A minibinder for a lysozyme inhibitor LprI-like domain

The binder in this study covers a largely helical surface of its target, a lysozyme inhibitor LprI-like N-terminal domain-containing protein. Methionines, alanines, a valine and an isoleucine form a nonpolar patch there, bordered by polar side chains and a short loop.

The target sequence is: MKATILSGLMVLAMPALAFSKDKCADAMDQATMNECANVAFKKSDSQLNELYKKIETRLSDNTDTKKLLAQAQRAWIKFRDAECDFQRSASAGGSVMPMIISMCMDGMTQSRIKDLQNYLNCKEGDMSCPVPSAN

The starting design is a minibinder of 94 residues: SEAEEFIKILSKASAKDKIEAIKALVKEDKEGLKKVAKKIGYKKDVSGFFGGSALRIVFEVANKLSKENLEELEKEFKSYVNYRNLFQFVIKKK

Computed backbone of the complex, before any changes:
């Protein structure tokens, strides 16, 4: 958690994240396009983890439902990985393959983000929603 | 490179011509891509753009299309999973 950029090369990671967002529209080579897609996936993965933690916290008094949440999330991660491995199989060995994997992972993660956001927005008394309202 | 030259010329073309080129690349339609290339003034052989270069060209050109045009491409090419993911990726950045 330091403002100090990690040893030596961590400065490159921080500027690359910021510059990748700005430079992705004008990417000129496969390596840059791969990095742009990877950064986008890492960002959506981080957002998903934050949403998962929020739901976990709301379920702190409901151990059985929290266990079901964890089981569902683990199954979803396994599905995401297997599906993206399936989708990339036609491009095995090509320099484009990392971008294909990252775009697949990001797309599936964005869909899951929407599902978790919907759970966080359930109204009090909604019997179809497993997550209690913030109040 | 020849892909970079093609992208440069196509980037200045109409949205209709960009979309026609993308469709030809996605479908591996060699004759369709030749027709678009002729229309936009690209005079070199385009047959070498298929495969790995196709995804790169589509990505670069898709970034220059409107969100509305990209949504139409996403719908049309839902069964082309890699290109569908590419269009979704570009749409989300707009």
């Amino acid at each position: 958690m330091k403002a100090t950029i990690l040893s030596g090369l961590m400065v490159l990671a921080m500027p690359a994240l910021a510059f990748s967002k700005d430079k992705c529209a004008d990417a000129m080579d496969q390596a840059t396009m791969n990095e742009c897609a990877n950064v986008a996936f890492k960002k959506s993965d981080s957002q998903l983890n934050e949403l998962y933690k929020k739901i976990e916290t709301r379920l702190s008094d409901n151990t059985d439902t929290k266990k079901l949440l964890a089981q569902a999330q683990r199954a979803w991660i396994k599905f995401r990985d297997a599906e993206c491995d399936f989708q990339r199989s036609a491009s095995a060995g090509g320099s484009v393959m990392p971008m294909i994997i990252s775009m697949c992972m990001d797309g599936m993660t964005q869909s899951r983000i929407k599902d978790l956001q919907n759970y966080l927005n359930c109204k009090e008394g909604d019997m179809s929603c497993p997550v209690p309202s913030a109040n | 490179s020849e892909a970079e030259e093609f992208i440069k010329i196509l980037s200045k073309a109409s949205a209709k011509d960009k979309i026609e080129a993308i469709k030809a690349l996605v479908k591996e339609d060699k004759e369709g891509l030749k027709k678009v290339a002729k229309k936009i003034g690209y005079k070199k052989d385009v047959s070498g753009f298929f495969g790995g270069s196709a995804l790169r060209i589509v990505f670069e050109v898709a970034n220059k299309l409107s969100k509305e045009n990209l949504e139409e491409l996403e719908k049309e090419f839902k069964s082309y999973v890699n290109y569908r993911n590419l269009f979704q990726f570009v749409i989300k950045k707009k």

All structures and binding outcomes described here are computed, and none is measured.

At the start, binder helix 4 lays L55, R56 and F59 against the target, helix 6 contributes V81, N82, N85, L86, F89 and K92, and helix 1 adds E4. Each variant is made from the working design, the best up to that point, and is compared with it. All substitutions are in the binder.

1. With V81->K, the binder is expected to bind less tightly. V81, in helix 6, rests against target Q87, and with lysine in its place the binder cannot be positioned reliably on the target. A compact, nonpolar side chain probably suits this contact better than a long, charged one. Valine stays.

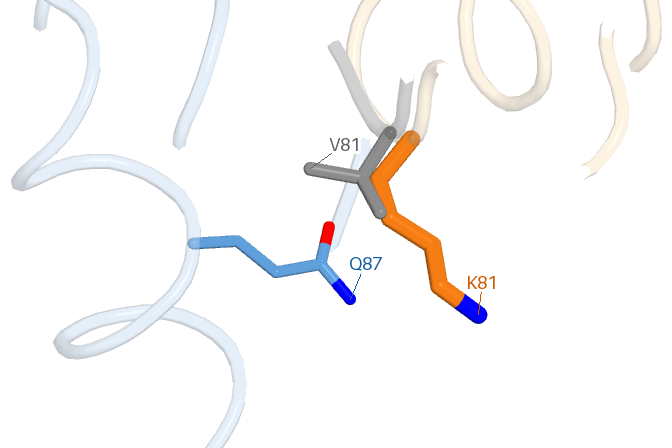
The V81->K site beside target Q87, with the old side chain in gray, the new one in orange and the target in blue. Dashes in these pictures mark polar contacts in a single prediction; the text counts only contacts that most of the models share.

2. Given E20->Q, predicted binding stays level. Position 20 lies in binder helix 2, where neither glutamate nor glutamine keeps up any contact with the target, which probably explains why removing the charge matters so little. Elsewhere, a contact with target M99 passes from binder L55 to F59. The substitution is not kept.

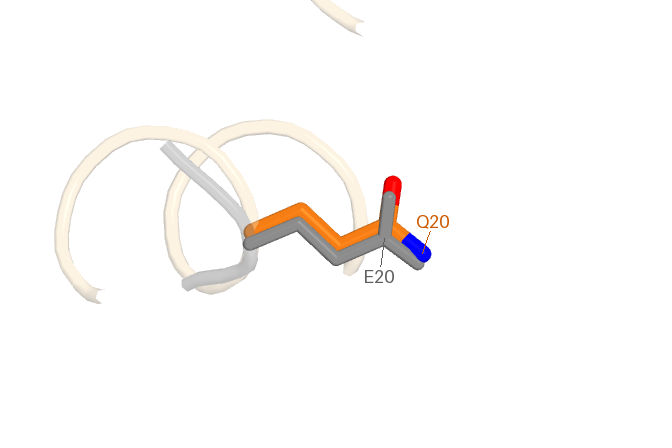
The E20->Q site, with no target residue near enough to be drawn.

3. F89->W is predicted to disfavor complex formation. The phenyl ring of F89, in helix 6, lies over target A37, A40 and M103, whereas the tryptophan variant yields no dependable model of the complex. Both side chains are aromatic, so the likely difficulty is that the larger indole does not fit the space over the alanines. F89 is retained.

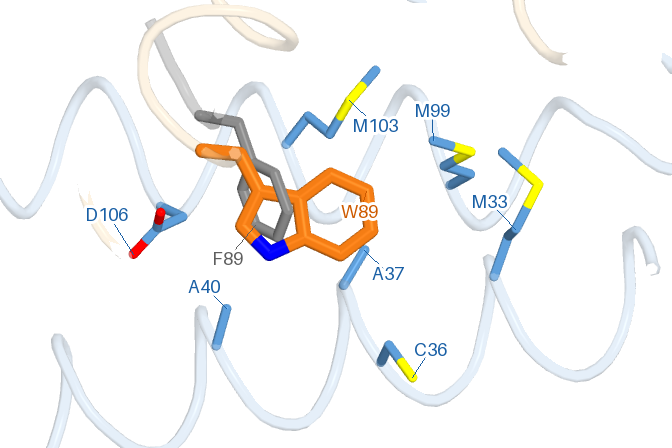
The F89->W site among target residues including A37, A40 and M103.

4. In the models, the F89->N variant seems to bind the target less strongly than the working design. A small, polar amide replaces the ring that covers target A37, A40 and M103, and the placement of the binder again becomes uncertain. Together with the tryptophan result, this suggests that the site calls for a nonpolar group of about the size of phenylalanine. The working design is unchanged.

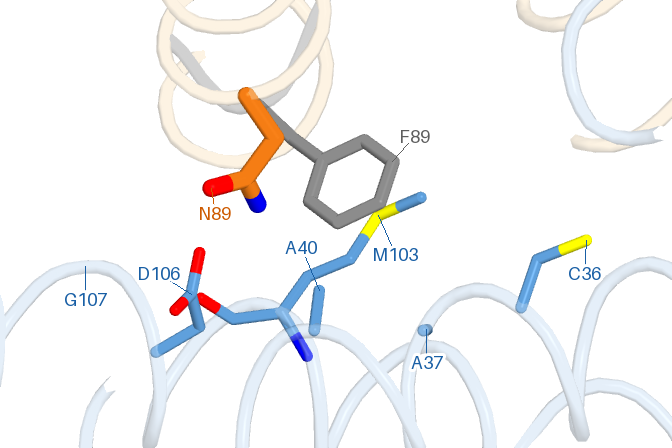
The F89->N variant laid onto the earlier design's pose, near target residues including A37, A40 and M103.

5. With K92->R, the binder is expected to bind far more tightly. K92, near the end of helix 6, touches target Q110. Arginine keeps that contact and adds a salt bridge to target D106. Its guanidinium group reaches farther than the amine of lysine and pairs well with a carboxylate, a plausible source of the gain. In addition, binder E60 now meets target M33, and binder N82 forms a hydrogen bond to target S91. This variant becomes the working design.

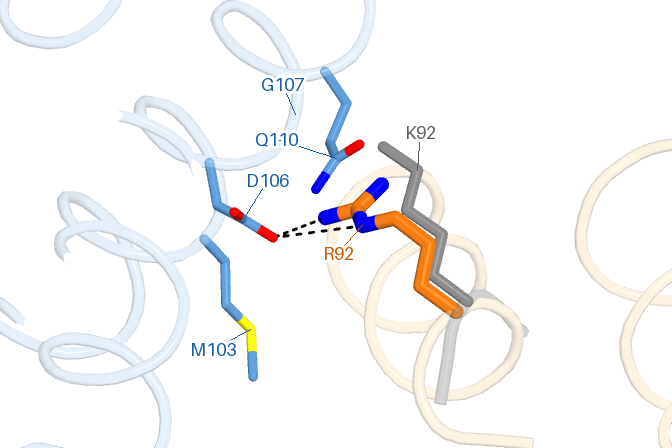
The K92->R site with target M103, D106, G107 and Q110.

6. Computed binding stays about level after F59->Y. F59, in helix 4, lies against target M33 and M103. Tyrosine preserves these contacts, reaches target M99 and forms a hydrogen bond to the backbone of target C24, while binder F89 loses touch with target C36. The new bond may do little more than repay the cost of taking a hydroxyl group out of water. F59 stays.

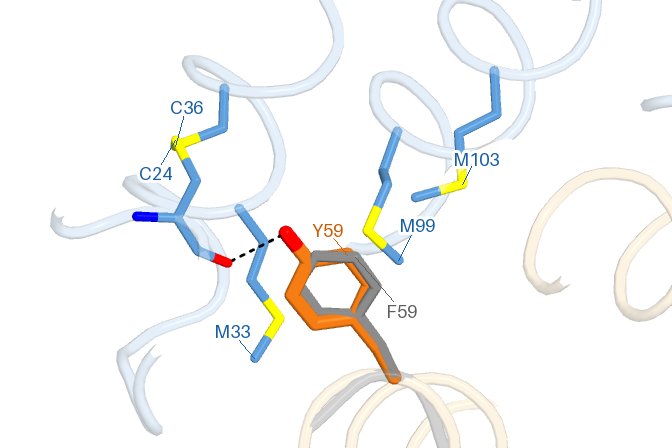
The F59->Y site with target C24, M33, C36, M99 and M103.

7. Made together, R56->E and N85->H are predicted to disfavor complex formation strongly. In the working design, R56 of helix 4 forms a hydrogen bond to the backbone of target M28 and leans on target M33, while N85 of helix 6 forms one to target Q87. No trustworthy arrangement emerges for the variant. Charge reversal beside a loop bearing target D29 could be responsible, as could a bulkier ring at binder position 85, and this variant cannot separate the two. Neither substitution is kept.

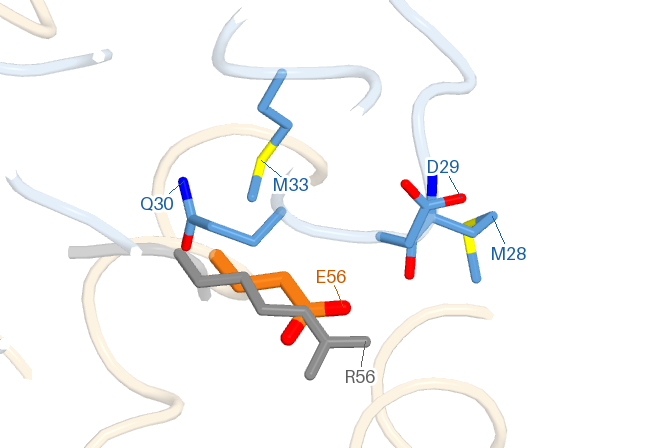
The R56->E site with target M28, D29, Q30 and M33.

8. The N85->Y variant appears, by computation, to bind much less strongly than the working design. It gives up the asparagine that bonds to target Q87, and the models no longer settle on how the binder sits. A change at position 85 alone can therefore cause a large predicted loss, perhaps because an aromatic ring crowds a site suited to a small amide. That reading also fits the histidine of variant 7, although it does not show R56->E to be harmless. N85 is retained.

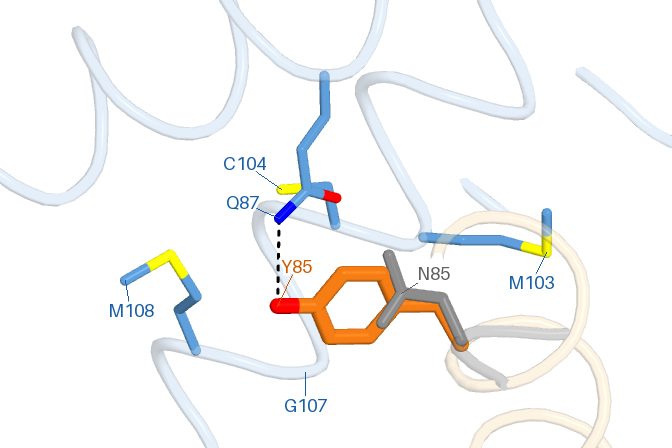
The N85->Y site with target Q87, M103, C104, G107 and M108.

9. With R92->P, the binder is expected to bind less tightly. The salt bridge to target D106 and the contact with target Q110 disappear, and proline makes no lasting contact in their place. Binder F59 also parts from target M103, and binder E60 from target M33. Loss of the ion pair is the simplest explanation, though proline, which lacks a backbone amide hydrogen, may also fray the end of helix 6. R92 stays.

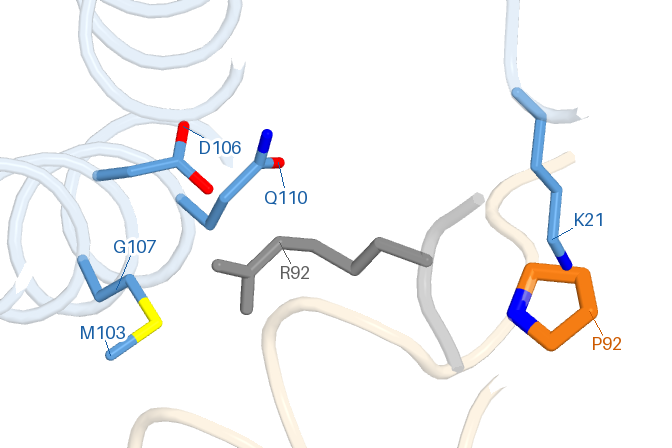
The R92->P site among target residues including D106 and Q110.

10. Given N63->R, modelled binding holds level. N63, in helix 4, touches target A25. The longer arginine lies along target C24 and A25 and forms hydrogen bonds to the backbone of both. Such bonds at the edge of an interface compete with water and restrain a flexible side chain, which may be why they bring no net benefit. The working design keeps N63.

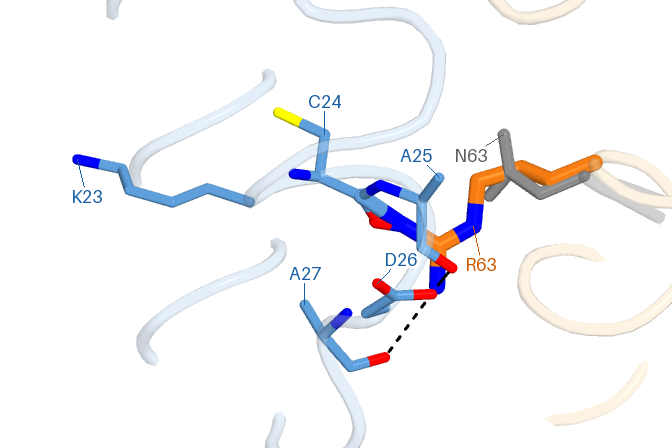
The N63->R site beside target K23, C24, A25, D26 and A27.

11. K64->H is predicted to leave complex formation essentially unaffected. K64, in helix 4, forms a salt bridge with target D26, whereas histidine has no persistent partner on the target. This ion pair appears dispensable, in contrast to the one at binder position 92, possibly because it is more exposed to solvent. The substitution is not carried forward.

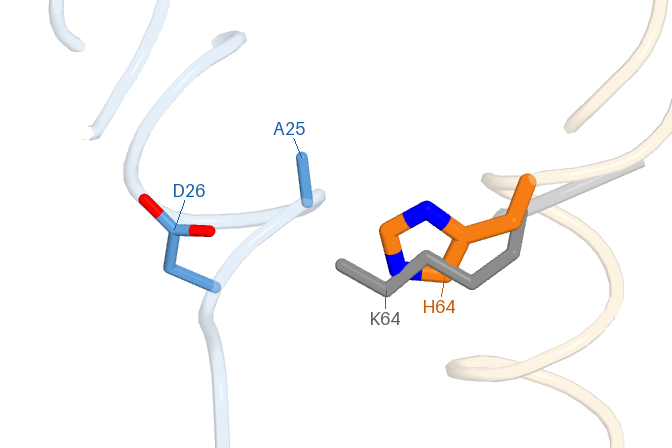
The K64->H site with target A25 and D26.

12. In the models, the L55->F variant seems to bind more strongly than the working design. L55, in helix 4, sits against target V96, M99 and I100, while phenylalanine meets M99, I100 and M103. A broad ring probably fits well against these pliable methionine side chains. Other contacts shift too: binder R92 settles more closely against target D106, binder N82 loses its hydrogen bond to target S91, and binder E60 and F89 draw away from target M28 and C36, respectively. F55 joins R92 in the working design.

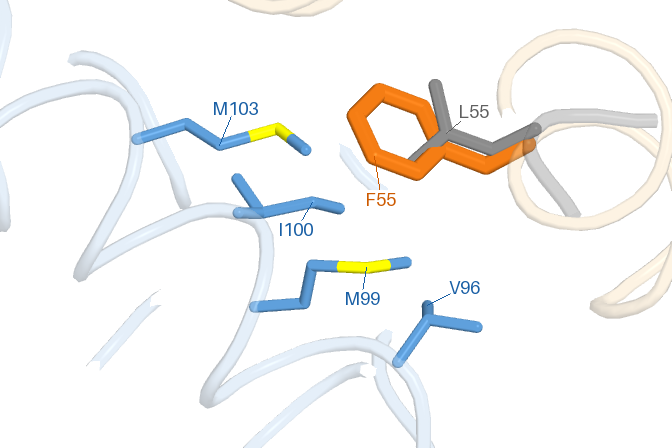
The L55->F site with target V96, M99, I100 and M103.

13. With E60->A and L86->M together, the binder is expected to bind more tightly. E60, in helix 4, lies against target M33, whereas alanine only grazes target A25, A27 and M33. In helix 6, methionine contacts target M103 just as leucine does. Binder R56 gains contacts with target D29 and Q30, and binder R92 loses its close packing against target D106 but keeps the salt bridge. Removing a carboxylate from beside a nonpolar surface may help, though this variant alone cannot assign the credit. Both substitutions are carried forward.

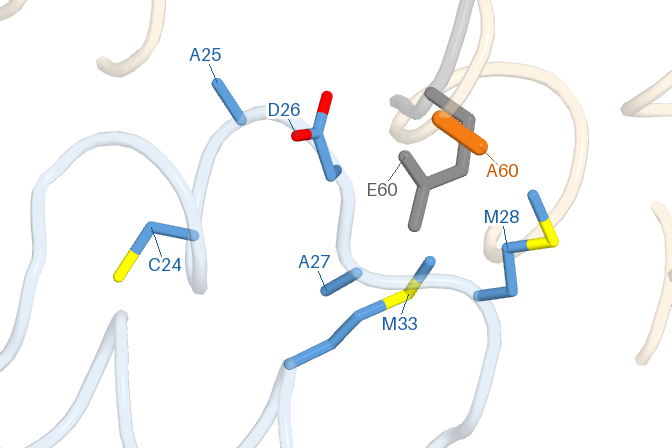
The E60->A site among target residues including A25, A27 and M33.

14. Predicted binding stays level given M86->L, which restores the original leucine while keeping A60. Either side chain at position 86 touches target M103, and the only contact lost is between binder R56 and target D29. The two nonpolar residues seem interchangeable here, which points to E60->A as the main source of the preceding gain. The working design keeps M86.

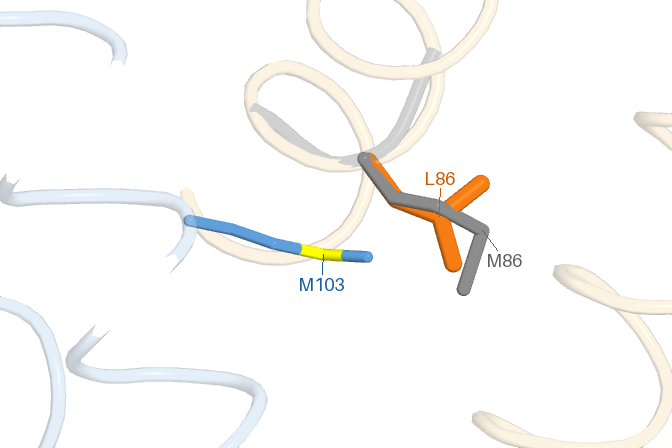
The M86->L site with target M103.

15. By computation, R56->L likely leaves complex formation unaffected. Arginine forms a hydrogen bond to the backbone of target M28 and lies along target D29, Q30 and M33. Leucine keeps only the contacts with Q30 and M33. The useful part of this arginine may thus be its hydrocarbon stem, or leucine's nonpolar contact may make up for the missing bond. R56 stays.

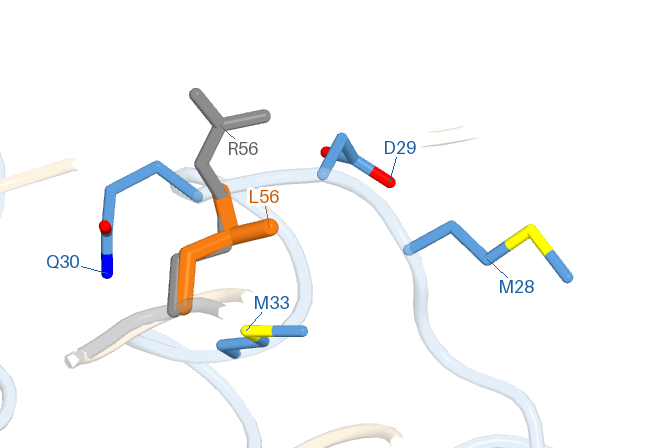
The R56->L site with target M28, D29, Q30 and M33.

16. The N63->R variant, now made in a binder carrying F55, A60 and M86, is predicted to bind about as strongly as the working design. Where asparagine touches only target A25, arginine contacts target A25 and D26 and forms hydrogen bonds to the backbone of target C24, A25 and A27. Binder R56 meanwhile loses contact with target D29 and Q30. As in variant 10, added bonds along this edge bring no evident advantage, and N63 stays.

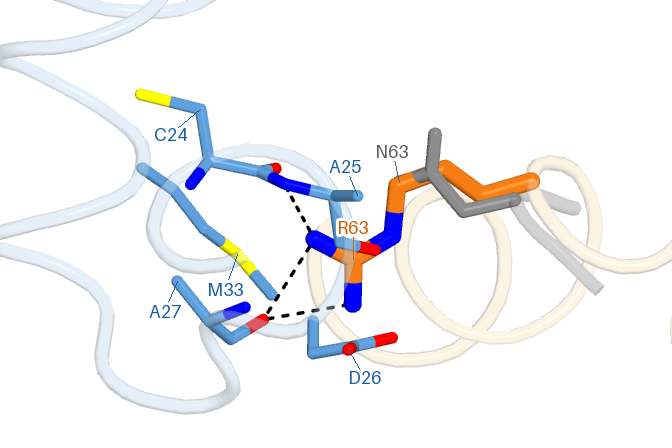
The N63->R site with target C24, A25, D26, A27 and M33.

The best design of the series is variant 13, which differs from the start by L55->F, E60->A, L86->M and K92->R. Its interface is modelled with confidence, and it is predicted to bind far more tightly than the starting design.

Its sequence is: SEAEEFIKILSKASAKDKIEAIKALVKEDKEGLKKVAKKIGYKKDVSGFFGGSAFRIVFAVANKLSKENLEELEKEFKSYVNYRNMFQFVIRKK

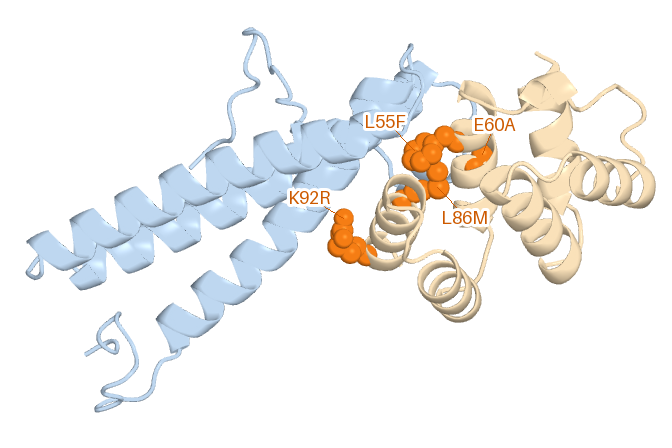
The whole final complex, with the target in pale blue, the binder in pale orange and the side chains that differ from the start as orange spheres.

The predictions favor a binder that covers the nonpolar patch around target M103 with well-fitted hydrophobic side chains from helices 4 and 6. Phenylalanine is preferred to leucine at binder position 55, against target M99, I100 and M103, and to both tryptophan and asparagine at position 89, over target A37 and A40. Binder position 59 accepts phenylalanine or tyrosine, and position 86 leucine or methionine. At position 60, beside target M33, a small, neutral alanine appears preferable to glutamate.

Among the polar contacts, the predictions favor arginine at binder position 92, paired with target D106, and asparagine at position 85, bonded to target Q87. They disfavor lysine at binder position 81, tyrosine at 85, proline at 92, and the combination of glutamate at 56 with histidine at 85. Hydrogen bonds and salt bridges to the target's edge from C24 to M28 can be added or removed with little predicted effect, so they are a lower priority than the fit over the nonpolar patch and the polar contacts of helix 6.